Our starting design is a nanobody of 115 residues that sits against a bacterial sulfurtransferase, touching it with all three CDR loops and part of the framework. Every structure and outcome here is a computational prediction, and none comes from an assay.

The target sequence: MAILDGGLGKWIAEQRPVESGWPAPPAGHFTARRGGMAVADKQQMLDNLSSRAAQVVDARSISRFTGDDPEPRPGMASGHIPGAVCLPYASLFAHDGTWHDREELRRRFIAAGVDLDRPVITTCGSGVTAADLLFALHLLGKQDVTLYDGSWSEWGADPATPKATGHA

The starting nanobody: QVQLQESGGGLVQAGGSLRLSCAVSGIDLSRKPIYWYRQAPGKQRELVAIIYPGGETLYADSAKGRFTISRDNTKNTVYLQMDNLKPEDTAVYYCNANVREVEYWGQGTQVTVSS

Modelled complex:
């Protein structure tokens, strides 16, 4: 289990892993790569339904989020985690596959209903594209981001978890 | 048709190195991110590294400082260079891509690190 402190935005500064020639993060150098990715489990996601401590942002398509399209895997409920908002991961990228710039990313998160001053949990279908939302938030300098890597494949397959449909 | 094929796994002594390859077809590698995952016996699959079209990379904590993800667009291949391997790195390694909301996974390549 990774131990994370909401400092994941610092990960984006490095293009290559540190080798023996990279000094240990020197005093005054801002490569504070201390932990892995913050990860939430299903129980923490259930607790969040009541506490509302974090906003849940879903990287799936709008039609899967609303329940208008079925999940690709059989046996999964349609819809989303109650209270979540939707920002499809594809919307993070410009036409050429590169990231949108910071102003555009910020605008897209806000338009999806995200308050960038509050904690965020990212989710998706299988946990893969939720990492793209997390990385985008790191590009915006946001520190308090957690990944629900179980995502819909865990939540949607569990008959006991609550589900919502539609746009909220 | 999208296809990912991993190779380069094997048995290596602790402290050794391996380079994994993910050969990709049906995807323009210059426009889509590629993800490396691994799964150890009895554990959930975990993210290892991501490479984005612009060259940005993200590493799991367990991989930082030891693993390097890179790509060669002319060969449409993504690499995972793994140095200073530890027994804890023993797993099946998978590459993954998402195209139009469909997840594509390779068949995996076994990495075994003996002490």
């Amino acid at each position: 289990m990774a131990i994370l402190d909401g400092g994941l935005g610092k990960w984006i500064a490095e293009q290559r892993p540190v080798e023996s020639g990279w000094p240990a993060p020197p005093a005054g150098h801002f490569t504070a790569r201390r932990g892995g990715m913050a990860v939430a489990d299903k129980q923490q996601m259930l607790d969040n339904l009541s506490s509302r401590a974090a906003q849940v942002v879903d990287a799936r398509s709008i039609s899967r989020f609303t329940g208008d399209d079925p999940e690709p895997r059989p046996g999964m409920a349609s819809g989303h985690i109650p209270g979540a908002v939707c920002l499809p991961y594809a919307s993070l990228f410009a036409h050429d596959g590169t990231w949108h710039d910071r102003e555009e990313l910020r605008r897209r998160f806000i338009a999806a209903g995200v308050d960038l001053d509050r904690p965020v949990i990212t989710t998706c279908g299988s946990g893969v594209t939720a990492a793209d939302l997390l990385f985008a938030l790191h590009l915006l300098g946001k520190q308090d981001v957690t990944l629900y890597d179980g995502s819909w494949s865990e939540w949607g397959a569990d008959p006991a978890t609550p589900k919502a449909t539609g746009h909220a | 048709q999208v296809q990912l094929q991993e190779s380069g796994g094997g048995l290596v002594q602790a402290g050794g190195s391996l380079r994994l390859s993910c050969a990709v077809s049906g995807i323009d590698l210059s426009r889509k991110p590629i993800y490396w995952y691994r799964q150890a016996p009895g554990k959930q699959r975990e993210l290892v590294a991501i490479i984005y079209p612009g060259g940005e990379t993200l590493y799991a904590d367990s991989a930082k400082g030891r693993f390097t993800i890179s790509r060669d667009n002319t060969k449409n291949t993504v690499y995972l260079q793994m140095d200073n391997l530890k027994p804890e790195d023993t797993a099946v390694y998978y590459c993954n891509a998402n195209v139009r909301e469909v997840e594509y996974w390779g068949q995996g390549t076994q990495v075994t690190v003996s002490s």

Residues are numbered sequentially along each chain, without an antibody scheme. The binder's Y35, Y37, N96 and W105 gather around target V128, on a helix, while its Y35 and Y52 hydrogen-bond to target D132. CDR2 covers the target's aromatic F93, W99 and F135, and CDR3 reaches its polar S61, R64 and S126. Each new design is built on the best so far, which I call the parent.

E56T likely makes the nanobody a far looser binder than the parent. This CDR2 glutamate lies against target W99 and F135, and with threonine there is no dependable bound pose. Perhaps the shorter, branched side chain cannot reach across those rings.

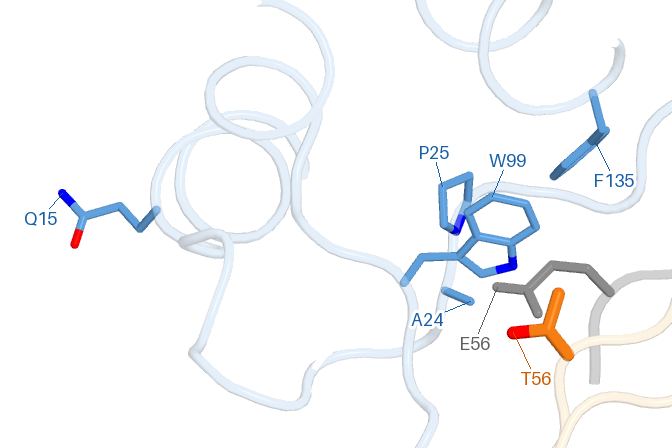
E56T near target W99 and F135, with the old side chain in gray, the new one in orange and target residues in blue. Here and below, any dashes link polar atoms that lie close in one sampled model; the text counts only contacts that most of the models share.

With R31N+Y59F applied, binding is presumably maintained. In CDR1, R31 hydrogen-bonds to the backbone of target H95 and rests on D96, whereas asparagine only grazes D96 and G97. Binder position 59 goes from no steady contact to brushing target H29 as the pose shifts. The arginine's contacts look dispensable in this pairing, but we keep the parent.

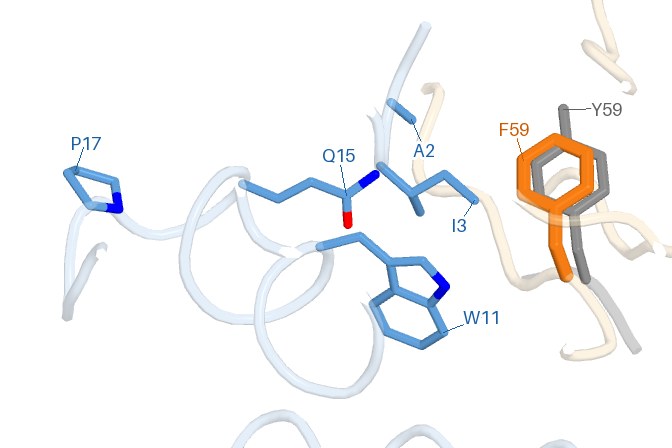
Y59F, shown with target A2, I3 and W11.

I'd call Y52F a heavy loser for predicted binding. Y52 in CDR2 nestles against target F93, W99 and F135 and hydrogen-bonds to D132. Phenylalanine lacks only the hydroxyl, yet no convincing complex forms, which suggests that this hydrogen bond matters greatly.

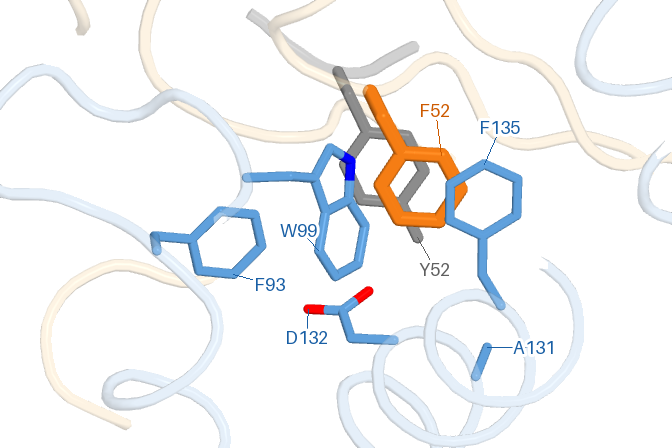
Y52F among target F93, W99, D132 and F135.

The predicted consequence of Y52D+T57I is greatly weakened binding. Aspartate removes the ring and would bring a negative charge toward target D132, while the binder's T57 only skims target F135 to begin with. I suspect position 52 explains the lack of a reliable pose, though this design cannot separate the substitutions.

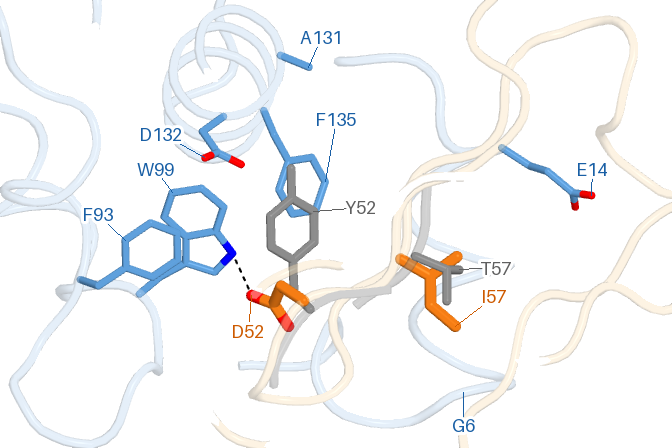
Y52D+T57I with target F93, W99, D132 and F135.

Once E101D is made, the nanobody is expected to bind as before. This CDR3 glutamate forms a salt bridge with target R64 and hydrogen-bonds to both the side chain and backbone of S61. Aspartate gives up the backbone bond but keeps the others, and in the shifted pose binder N98 gains a backbone hydrogen bond to target Y89. Either acid seems to serve, and the parent stays.

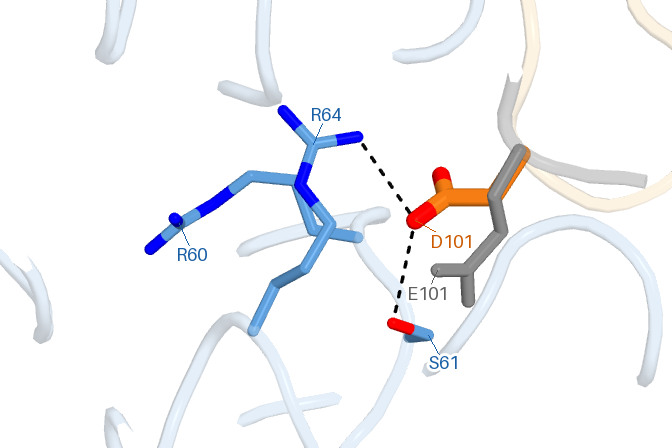
E101D beside target R60, S61 and R64.

The binder bearing E101S underperforms the parent in predicted binding. Serine loses the bonds to target S61 and hardly reaches R64. Since aspartate is tolerated, I infer that this spot favors a negative charge facing the arginine.

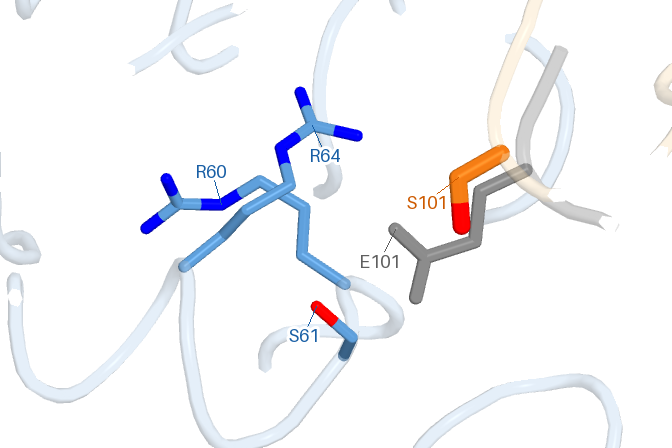
E101S beside target R60, S61 and R64.

E103R likely makes the nanobody a much looser binder. E103 in CDR3 hydrogen-bonds to target S126, and the arginine variant finds no trustworthy pose. Its extra length, its positive charge or both may fit badly here.

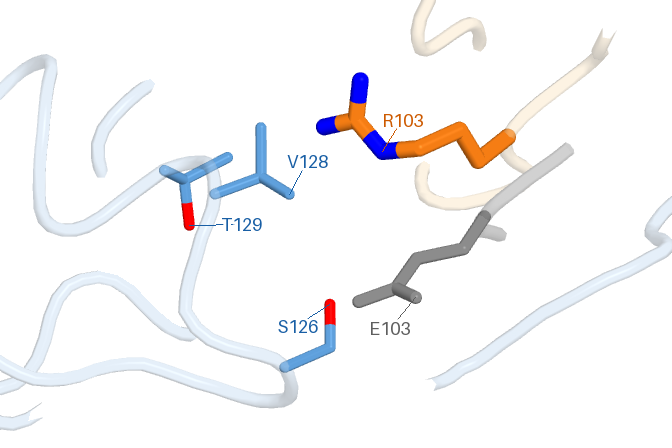
E103R with target S126, V128 and T129.

With E103L applied, binding is presumably preserved. Leucine cannot bond to target S126, but the pose adjusts and it leans on V128. Nonpolar contact may compensate for the lost bond, so arginine's problem probably goes beyond removing the acid. The starting design remains the parent.

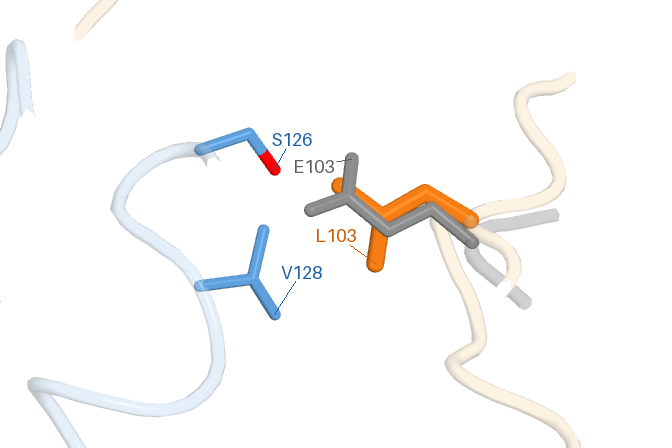
E103L with target S126 and V128.

I'd call N98L a winner for predicted binding. The CDR3 asparagine rests on target Y89 and T129, while leucine, in a shifted pose, meets V128 and T129. A hydrocarbon side chain plausibly suits the methyl groups on this helix better than an amide does. This design becomes the parent.

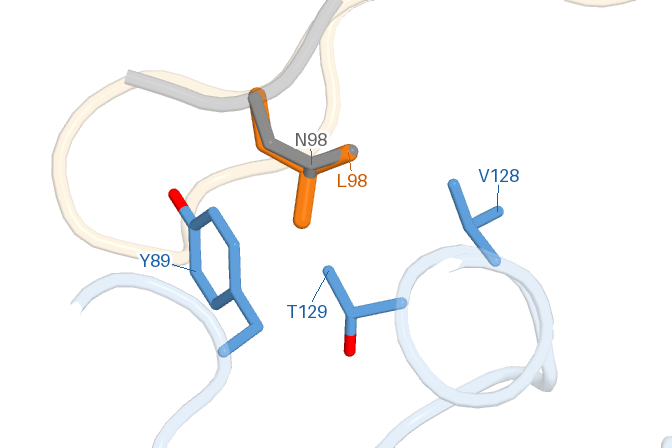
N98L against target Y89, V128 and T129.

The expected consequence of Y35L is sharply weakened binding. Y35 in CDR1 presses on target V128 and hydrogen-bonds to D132, and leucine leaves the binder without a credible pose. Being hydrophobic is apparently not enough where tyrosine supplies a ring, reach and a hydroxyl.

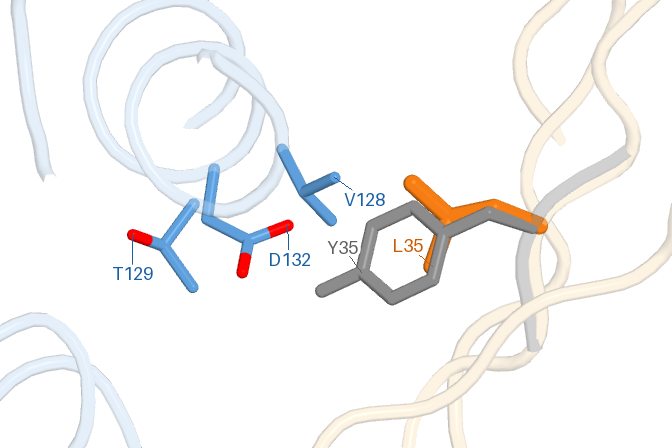
Y35L laid onto the earlier design's pose, with target V128, T129 and D132.

Once K32N+L98N is introduced, the nanobody is predicted to bind more loosely. Position 32 in CDR1 has no steady target contact either way. Back at binder position 98, asparagine keeps target T129 but loses V128. That agrees with the earlier gain from leucine alone, although K32N could also contribute.

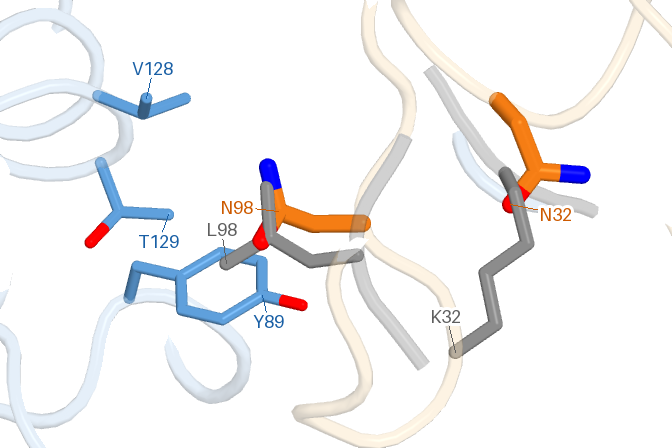
K32N+L98N with target Y89, V128 and T129.

The binder bearing Y35E+R100N falls far short of the parent in modelled binding. Glutamate puts a negative charge beside target D132, where tyrosine offers a hydrogen bond, and CDR3 position 100 loses its faint touch on target Y89. As the pose moves, binder L98 leaves target V128 and binder E101 loses part of its hold on S61. Charge repulsion is a likely cause, though it is not isolated here.

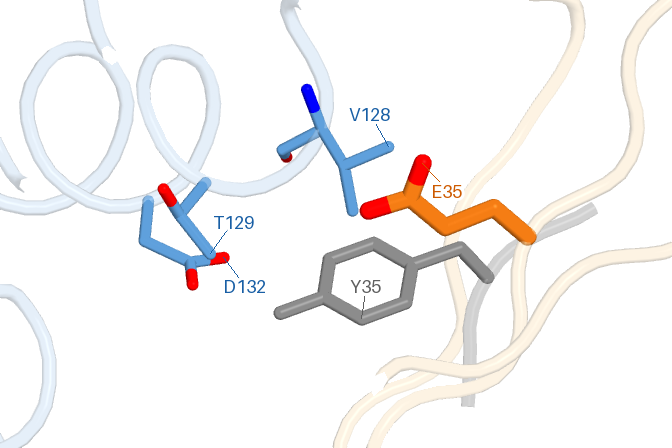
Y35E with target V128, T129 and D132.

L58W likely makes the binder neither tighter nor looser. This CDR2 leucine lies on target F135, and the larger tryptophan also reaches M37 in a shifted pose. The added contact brings no evident benefit, so the parent is unchanged.

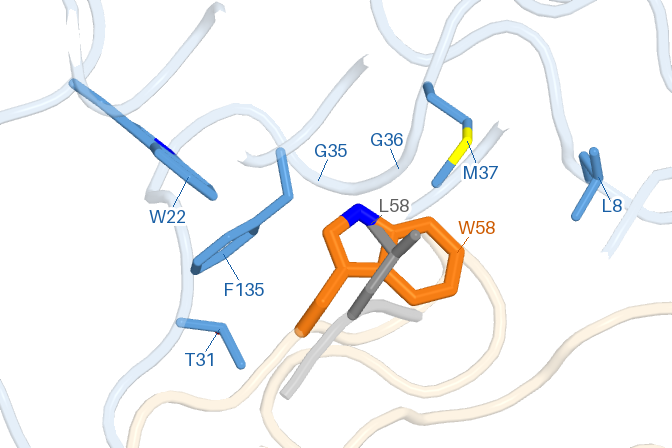
L58W near target G35, M37 and F135.

With Y59P applied, binding is presumably maintained. The pose moves, but neither tyrosine nor proline at this CDR2 position touches the target steadily, which may explain the tolerance. Again we keep the parent.

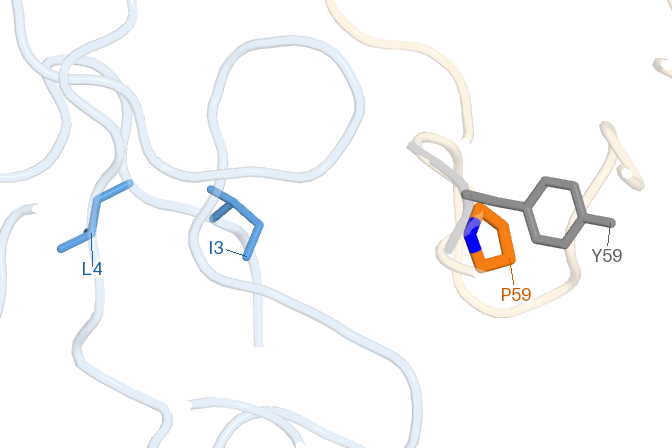
Y59P, shown with target I3 and L4.

I'd call L58W+Y59P a winner for predicted binding. Tryptophan now spans target G35, M37 and F135, where leucine meets only F135, and proline still makes no steady contact. Each substitution is neutral alone, so the gain belongs to the pair. Proline may restrain the backbone in a way that seats its neighbor, though the contacts do not establish this. Both join N98L in the new parent.

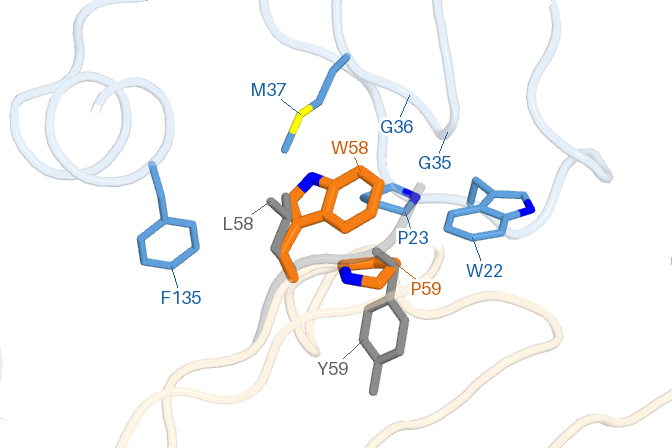
L58W+Y59P, with the old binder laid onto the new pose, near target G35, M37 and F135.

The computed consequence of Y52W is weakened binding. Tryptophan retains the contacts with target F93, W99 and F135, and even a hydrogen bond to D132, so the local contacts do not explain the loss. Its bulk may displace the binder, since the pose shifts and binder R31 stops resting on target D96.

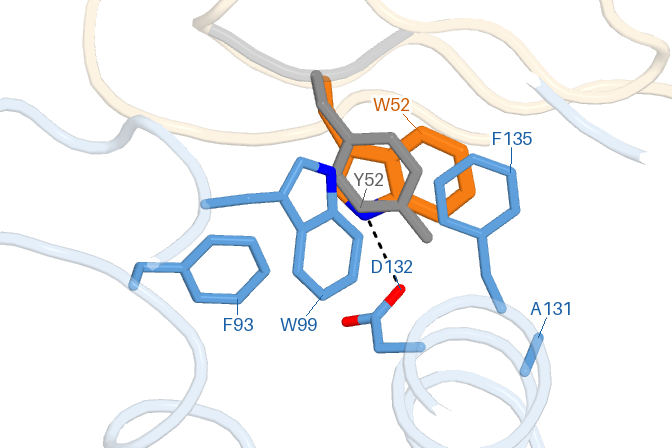
Y52W among target F93, W99, D132 and F135.

Once G54A+T57S is made, the nanobody is expected to bind more loosely. Within CDR2, alanine brushes target T98 where glycine has no steady contact, and serine skims target F135 just as threonine does. These contacts explain little. The loop may need glycine's flexibility or threonine's branching, and I cannot say which.

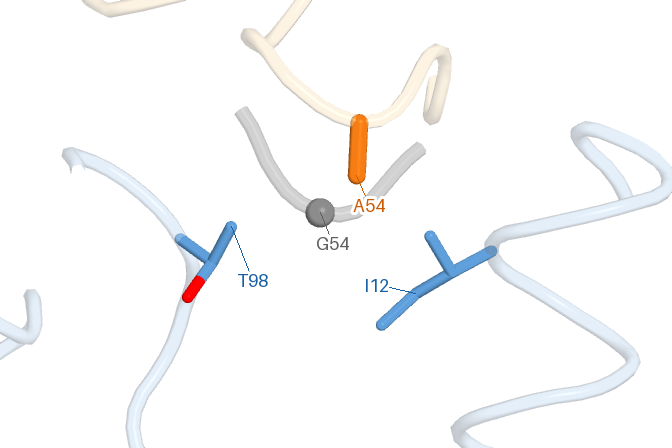
G54A with target I12 and T98.

The binder bearing L98V outperforms the parent in predicted binding. Valine touches target V128 and T129 as leucine does, but the pose shifts and the framework gains contacts. Binder R45 forms a salt bridge with target D149 and a hydrogen bond to the backbone of S126, while binder W105 settles on V128. The smaller side chain may let the framework draw closer, and we carry it forward.

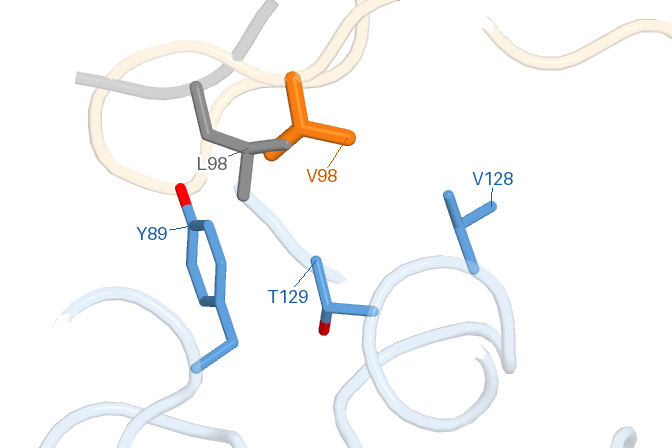
L98V against target Y89, V128 and T129.

The best design overall is therefore L58W+Y59P+N98V, with a confidently modelled interface and far better predicted binding than the start. Its sequence: QVQLQESGGGLVQAGGSLRLSCAVSGIDLSRKPIYWYRQAPGKQRELVAIIYPGGETWPADSAKGRFTISRDNTKNTVYLQMDNLKPEDTAVYYCNAVVREVEYWGQGTQVTVSS

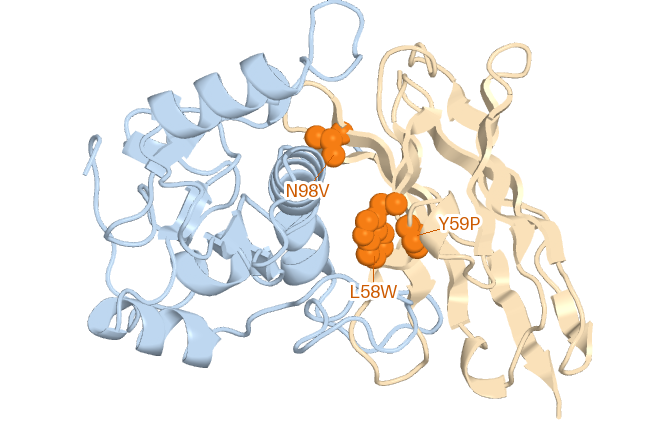
The whole final complex, with the target in pale blue, the binder in pale orange and the side chains that differ from the start as orange spheres.

So what does this target want? The predictions favor tyrosines at binder positions 35 and 52, each laying a ring on nonpolar surface while hydrogen-bonding to target D132. They favor a compact hydrophobic residue at 98 against target V128 and T129, an acid at 101 facing target R64, and glutamate over threonine at 56. Tryptophan at 58, across target M37 and F135, helps when proline follows it. Position 103 accepts glutamate or leucine.

The predictions argue against placing acids near target D132, putting arginine at binder position 103, or trimming 101 to serine. Even conservative substitutions deserve caution at binder Y52, where both phenylalanine and tryptophan are expected to weaken binding.